# Antibody Fv designs against a HicB family antitoxin

The target is a type II toxin-antitoxin system HicB family antitoxin from a Patescibacteria bacterium.

Target sequence: MTNNLNLNLSVSIFKEGKYFIAYSSALDISTAGKTFEESKKRFNEVVQIFFEETSKKGKLEETLSNLGWQKIKQQWSPPTFISHIQEEIRVQVPA

Starting Fv, numbered sequentially along each chain: VH: EVQLVESGGGLVQPGKSLKLSCEASGFGQFPKSTHWVRQAPGRGLESVAYIRYNTGNQKYADAVKGRFTVSRDNAKNLLFLQMNILKSEDTAMYYCARTRQPIAYWGQGTMVTVSS VL: DIQMTQSPSSLPASLGDRVTINCQASQDISYNVNWYQQKPGKAPKLLIYYFDPLKDGVPSRFSGSGSGRDSSFTISSLESEDIGSYYCQQHIRGLFTFGPGTKLEIK

All structures and binding effects are computed predictions, not measurements.

## Design 1

With N to I at VH position 57, we expect binding on par with the starting design, the running best. This CDR-H2 asparagine only grazes target L67, and isoleucine finds no steady partner, so little seems to be at stake.

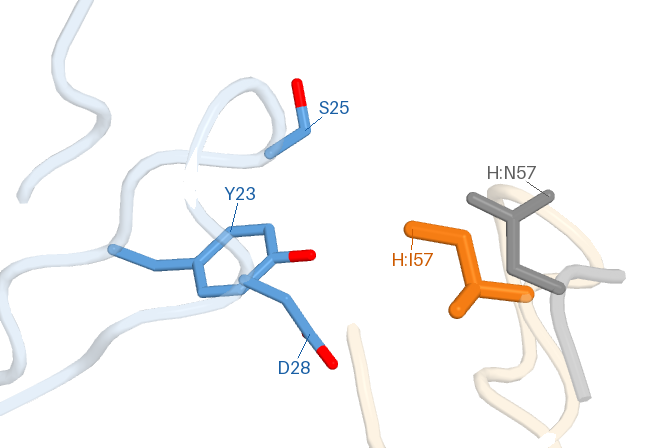
N to I at VH position 57 near target Y23, S25 and D28, overlaid on the new pose, with the old side chain gray, the new one orange and target residues blue. The close-ups each come from a single predicted structure, whose polar contacts are dashed; some don't hold up in repeat predictions, and the text doesn't count them.

## Design 2

Changing R to D at VH position 52 is predicted neither to help nor to hurt binding. The CDR-H2 arginine lightly touches target Y23 and D28. Aspartate hydrogen-bonds to Y23 but brings a negative charge near D28, and these effects may cancel. The change is not kept.

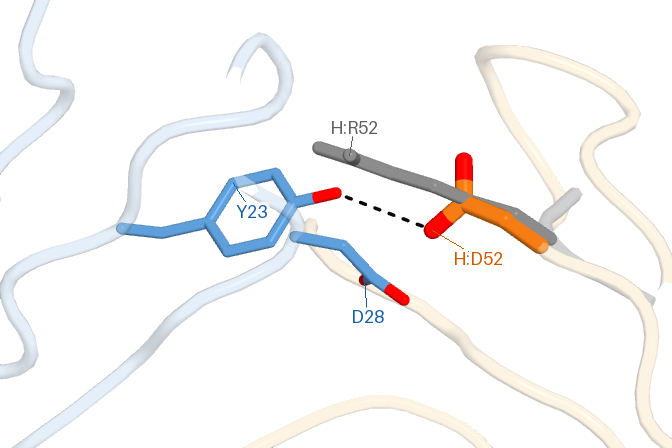
R to D at VH position 52, overlaid on the new pose, with target Y23 and D28.

## Design 3

With S to G at VH position 33 and I to E at VH position 103, the variant and the running best are predicted to bind about equally. Neither position (CDR-H1 and CDR-H3, respectively) holds a steady target contact before or after. VH P102 gains packing against target Y19 without evident benefit, and the starting design stays.

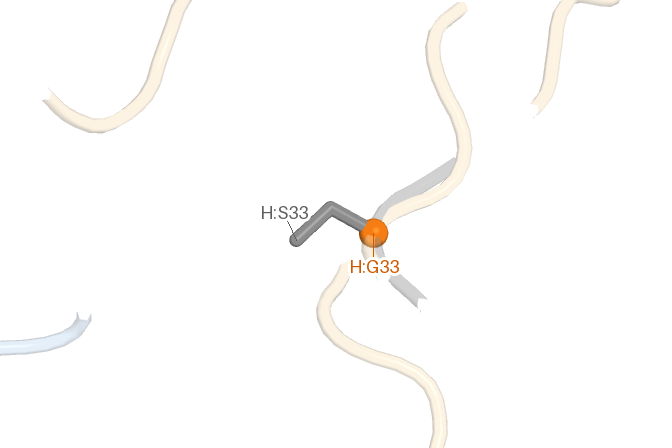
S to G at VH position 33, overlaid on the new pose, with no target residue close enough to draw.

## Design 4

Together, P to L at VH position 102, Q to K at VL position 27 and S to F at VL position 30 amount to a predicted downgrade in binding. Beforehand, VH P102 in CDR-H3 has no steady contact, while in CDR-L1, Q27 rests against target E53 and S30 brushes target V46 and I49. The variant cannot be placed reliably, leaving the cause unknown.

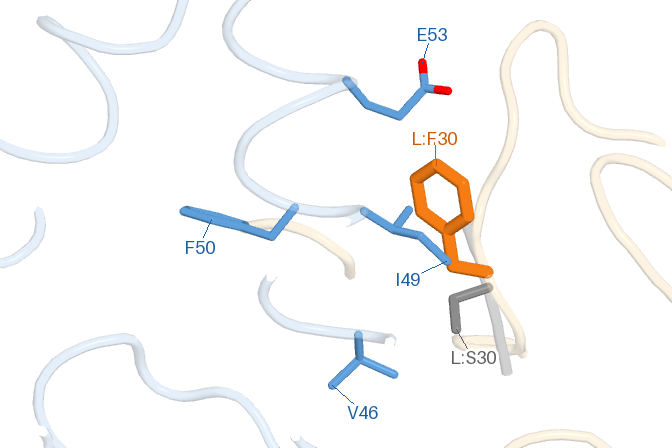
S to F at VL position 30, overlaid on the earlier pose, with target V46, I49, F50 and E53.

## Design 5

For S to E at VH position 33, the binding outlook is likely negative. Serine has no steady contact, and the variant's pose is uncertain. Since glycine is tolerated in design 3, the longer, acidic glutamate may crowd the site or repel nearby target D28.

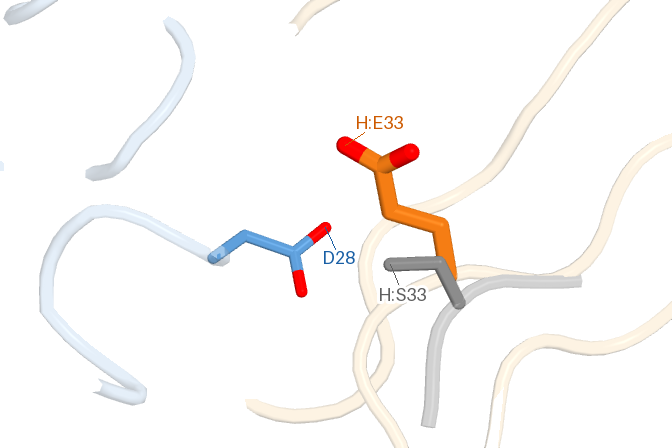
S to E at VH position 33, overlaid on the earlier pose, with target D28.

## Design 6

With R to K at VH position 52, D to N at VL position 28 and Y to R at VL position 50, we expect weaker binding than the running best's. Originally, VH R52 skims target Y23 and D28, VL D28 packs against target I49 and the like-charged E53, and VL Y50 in CDR-L2 lies on target T31 and A32. No dependable pose emerges, so the loss cannot be traced to one change.

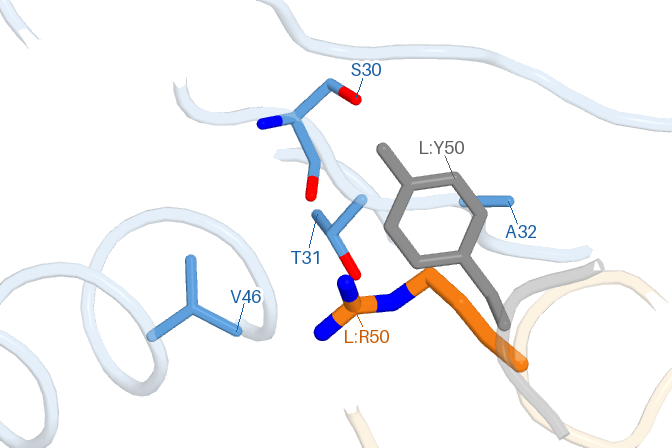
Y to R at VL position 50, overlaid on the earlier pose, with target S30, T31, A32 and V46.

## Design 7

Changing P to L at VL position 53 is predicted to help binding. The CDR-L2 proline packs against target Y19, and leucine extends this contact to target K34. The VL L54 backbone now hydrogen-bonds to Y19, and VL S30 settles against target V46. Leucine's reach plausibly suits the aromatic ring and lysine's nonpolar stem, while removing proline may let the loop adjust. This becomes the running best.

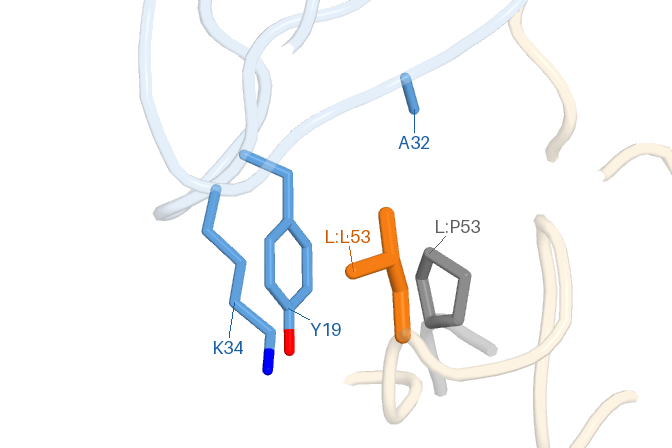
P to L at VL position 53, with target Y19, A32 and K34.

## Design 8

With P to L at VH position 102 alone, the variant is predicted to bind more weakly than the running best. Proline now packs against target I21, and leucine touches both I21 and A32. The added contact does not explain the loss; proline's rigid ring may help shape CDR-H3.

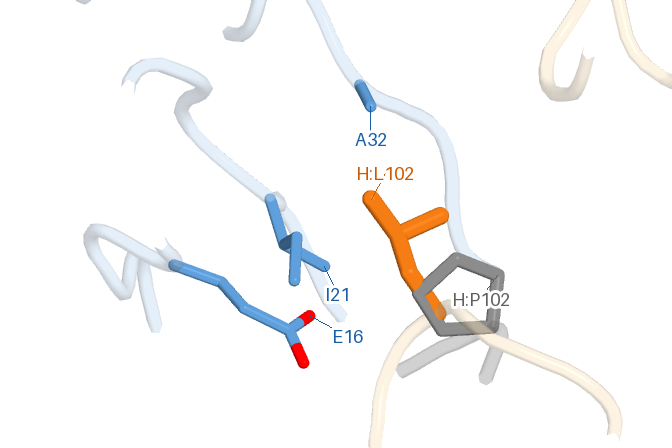
P to L at VH position 102, with target E16, I21 and A32.

## Design 9

The combination of R to W at VH position 100, Y to F at VL position 31 and Y to Q at VL position 50 is a predicted downgrade in binding. Tryptophan packs against target F14 and I21, where the CDR-H3 arginine has no steady contact. VL F31 keeps tyrosine's packing on target R42 and touches E45, but lacks the hydroxyl to hydrogen-bond with it.

VL Q50 still covers target T31 and A32 but trades a hydrogen bond with S30 for one with T31. VL N32 also loses its bond to the target S30 backbone. These polar losses may outweigh the new packing.

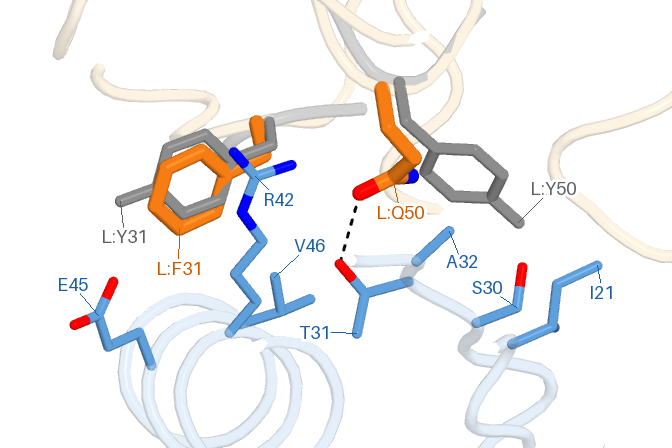
Y to Q at VL position 50 and Y to F at VL position 31, with target I21, S30, T31, A32, R42, E45 and V46.

## Design 10

For Q to H at VH position 101 with I to F at VL position 92, the binding outlook is likely positive. In CDR-H3, glutamine packs against target F14, I21 and Y23, whereas histidine retains only Y23. In CDR-L3, phenylalanine keeps isoleucine's contacts with target I29 and V46 and adds I49 and F50. Broader coverage of this hydrophobic helix face may explain the gain, although neither change is tested alone. Both enter the running best.

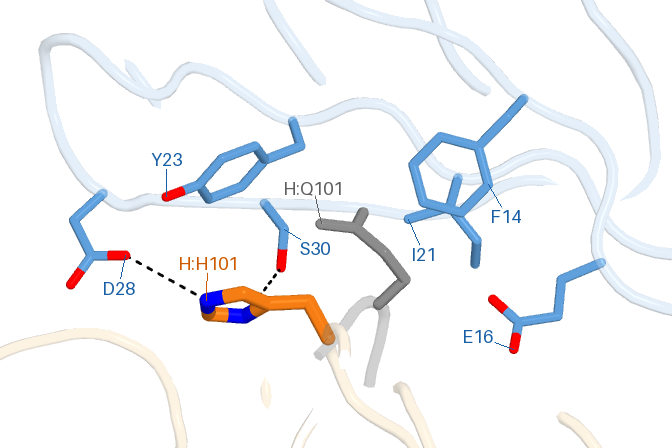
Q to H at VH position 101, with target F14, E16, I21, Y23, D28 and S30.

## Design 11

With Q to K at VH position 58, P to L at VH position 102 and N to Q at VL position 32, we expect much weaker binding than the running best's. VH position 58 in CDR-H2 has no steady contact either way. VL Q32 in CDR-L1 preserves the hydrogen bond to the target S30 backbone and adds packing on V46. VH position 102 shifts from target I21 to S30, and VH Y50 loses its hydrogen bond to target D28. Design 8 makes the leucine a plausible contributor.

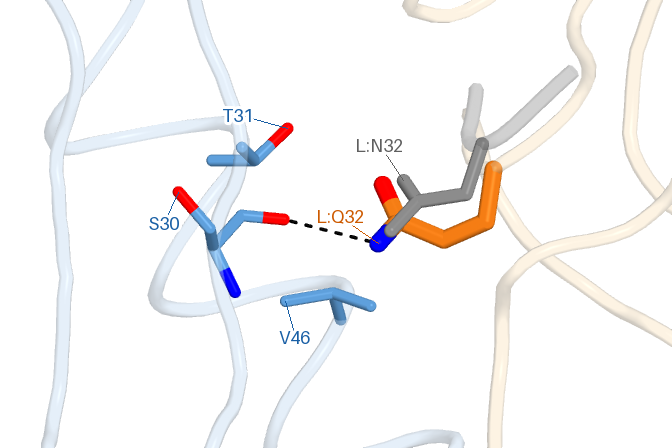
N to Q at VL position 32, with target S30, T31 and V46.

## Design 12

Changing Y to I at VH position 53 and R to N at VL position 93 is predicted to leave binding about the same. The CDR-H2 position has no steady contact with either residue. In CDR-L3, the shorter asparagine only brushes target F50, against which arginine packs, suggesting that this contact is dispensable. Neither change is kept.

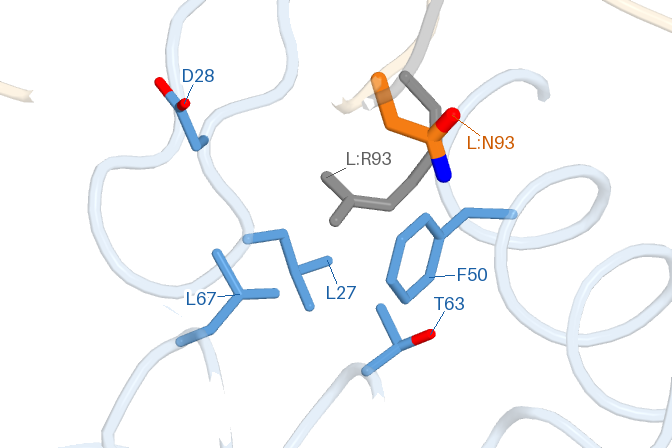
R to N at VL position 93, with target L27, D28, F50, T63 and L67.

## Design 13

With Y to M at VL position 50, the variant is predicted to bind more weakly than the running best. Methionine keeps the packing on target T31 and A32 but loses tyrosine's packing and hydrogen bond at S30. The bond between VH Y50 and target D28 also disappears. This strand appears to favor a broad ring with a polar tip.

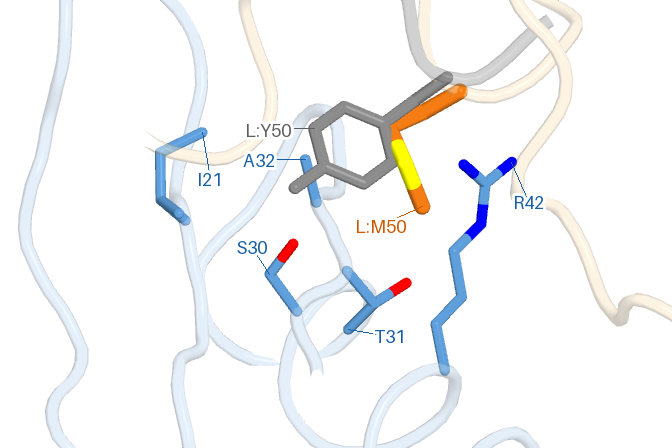
Y to M at VL position 50, with target I21, S30, T31, A32 and R42.

## Design 14

Together, N to Q at VL position 32, H to I at VL position 91 and G to Q at VL position 94 are a predicted upgrade in binding. The longer Q32 keeps the hydrogen bond to the target S30 backbone, adds one to T31 and packs against V46. In CDR-L3, H91 only grazes target S30, and I91, G94 and Q94 have no steady contacts.

Elsewhere, VL Y31 gains packing on target E45 and the VL Y50 backbone bonds to target R42, while VL F92 leaves target V46 and VL R93 leaves target F50. Glutamine's bridging of strand and helix may help, but it also occurs in design 11, and no variant isolates it. All three changes enter the running best.

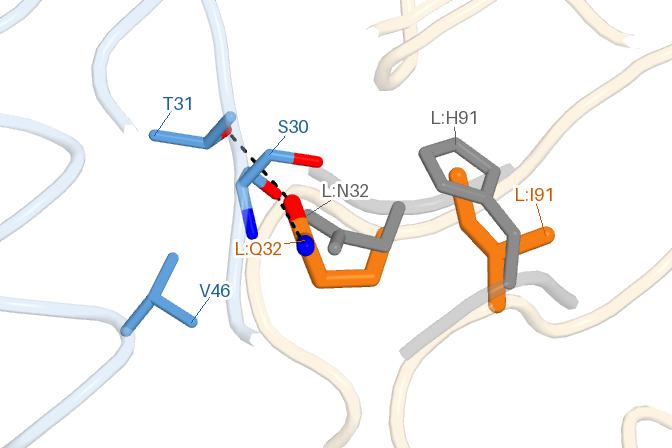
N to Q at VL position 32 and H to I at VL position 91, with target S30, T31 and V46.

## Design 15

For Y to H at VH position 53, Q to Y at VL position 32 and F to M at VL position 92, the predicted binding outlook is strongly negative. VH position 53 loses a faint contact with target Y23. VL Y32 retains contacts with target S30 and V46 but not the T31 hydrogen bond, and VL M92 holds target I49 but releases F50.

VH K32 gains a salt bridge with target D28, yet VH Y50 and R52 lose hydrogen bonds to target D28 and the S25 backbone, respectively. The cost may be spread across both chains.

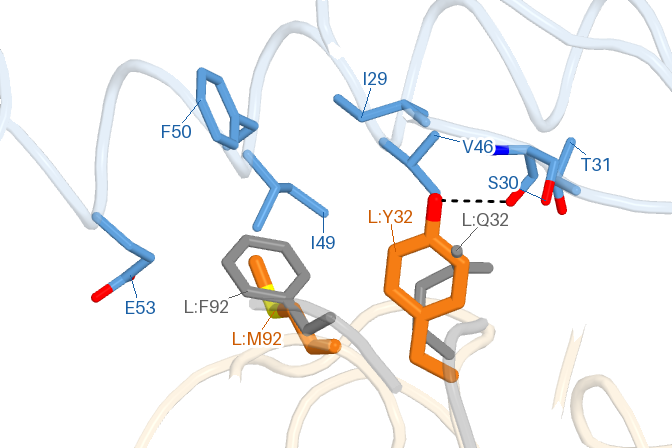
Q to Y at VL position 32 and F to M at VL position 92, with target I29, S30, T31, V46, I49, F50 and E53.

## Design 16

With P to L at VH position 102 and K to A at VL position 55, we expect much weaker binding than the running best's. Where proline only skims target I21, leucine packs against it and forms a backbone hydrogen bond to target E16. The CDR-L2 position has no steady contact either way. Target R42 loses VL Y31 and Y50 as partners and gains VL F51. Altered CDR-H3 shape may again contribute, although the alanine's effect is not separated.

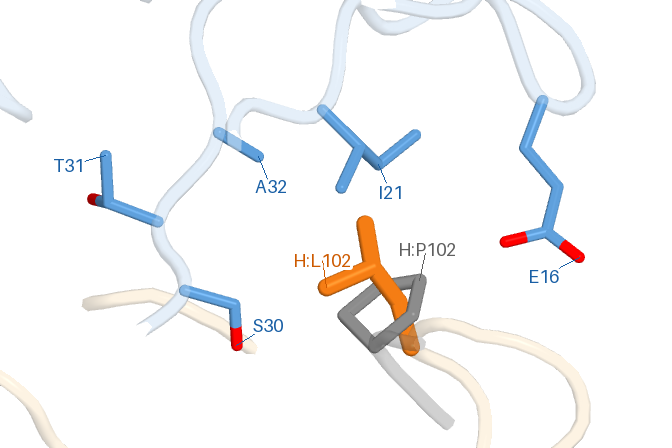
P to L at VH position 102, with target E16, I21, S30, T31 and A32.

## Design 17

Changing Y to M at VL position 50 in the current running best is predicted to hurt binding greatly. Methionine again keeps target T31 and A32 but loses S30, and the backbone bond to target R42 also goes. VL Y31 loses its contacts with target R42 and E45, which new packing by VH H101, VL F51 and VL F92 apparently cannot offset. VL Y50 may therefore support neighboring contacts as well as its own.

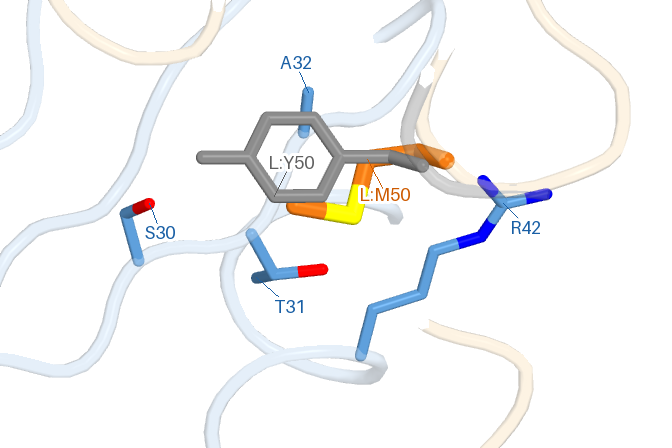
Y to M at VL position 50, with target S30, T31, A32 and R42.

## Design 18

With L to I at VL position 53, the variant is predicted to bind more weakly than the running best. Both residues pack against target Y19 and A32, but isoleucine touches G33 instead of K34. Target Y19 also loses its packing with framework VL Y49 and its hydrogen bond to the VL L54 backbone. Branching closer to the backbone probably fits this site less well.

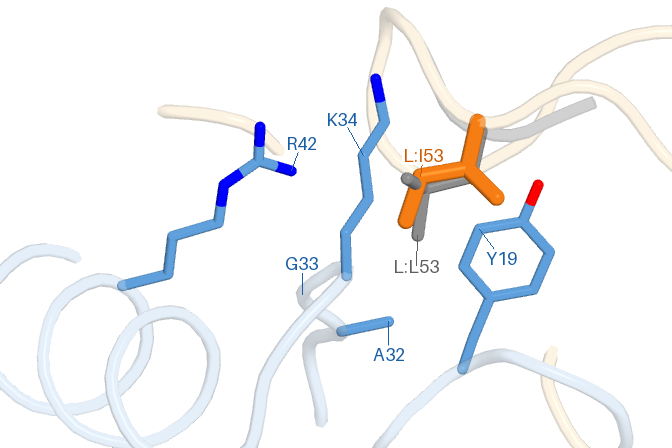
L to I at VL position 53, with target Y19, A32, G33, K34 and R42.

## Overall best design

Design 14 is the overall best, carrying H101 in VH and Q32, L53, I91, F92 and Q94 in VL. It is predicted to bind far better than the starting design, with moderate confidence in its modelled interface.

Final sequence: VH: EVQLVESGGGLVQPGKSLKLSCEASGFGQFPKSTHWVRQAPGRGLESVAYIRYNTGNQKYADAVKGRFTVSRDNAKNLLFLQMNILKSEDTAMYYCARTRHPIAYWGQGTMVTVSS VL: DIQMTQSPSSLPASLGDRVTINCQASQDISYQVNWYQQKPGKAPKLLIYYFDLLKDGVPSRFSGSGSGRDSSFTISSLESEDIGSYYCQQIFRQLFTFGPGTKLEIK

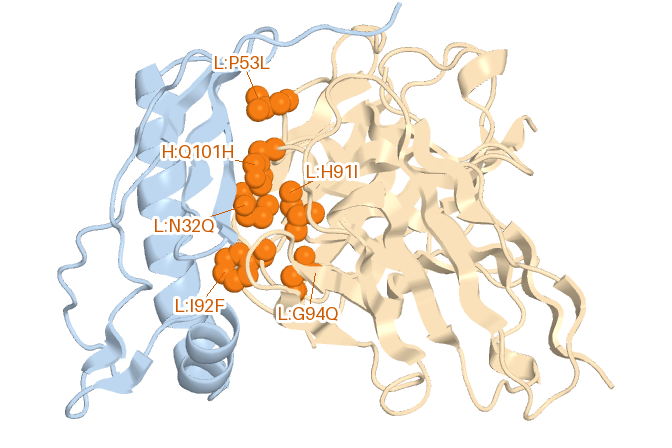
The final complex, with the target pale blue, the binder pale orange and side chains that differ from the start as orange spheres.

## What the predictions favor

The best-supported preferences lie in CDR-L2. Tyrosine at VL position 50 covers target S30 to A32 and hydrogen-bonds to S30. Leucine at VL position 53 fits target Y19, A32 and K34, and is favored over both proline and isoleucine.

Along the target helix, the predictions favor aromatic VL F92 against I49 and F50, hydroxyl-bearing VL Y31 against R42 and E45, and the long amide of VL Q32 between V46 and the strand residues S30 and T31. These preferences come only from combined changes.

In the final model, VH H101 packs against target F14, I21 and Y23, and VH Y50 hydrogen-bonds to target D28. Salt bridges join VH R52 to target D28, VH R100 to target E16 and VL D52 to target R42, although their individual value is not established.

The predictions disfavor glutamate at VH position 33, replacing VL Y50, and leucine in place of VH P102, even where it adds contacts. Extra packing appears most useful when it preserves loop shape and the surrounding hydrogen bonds.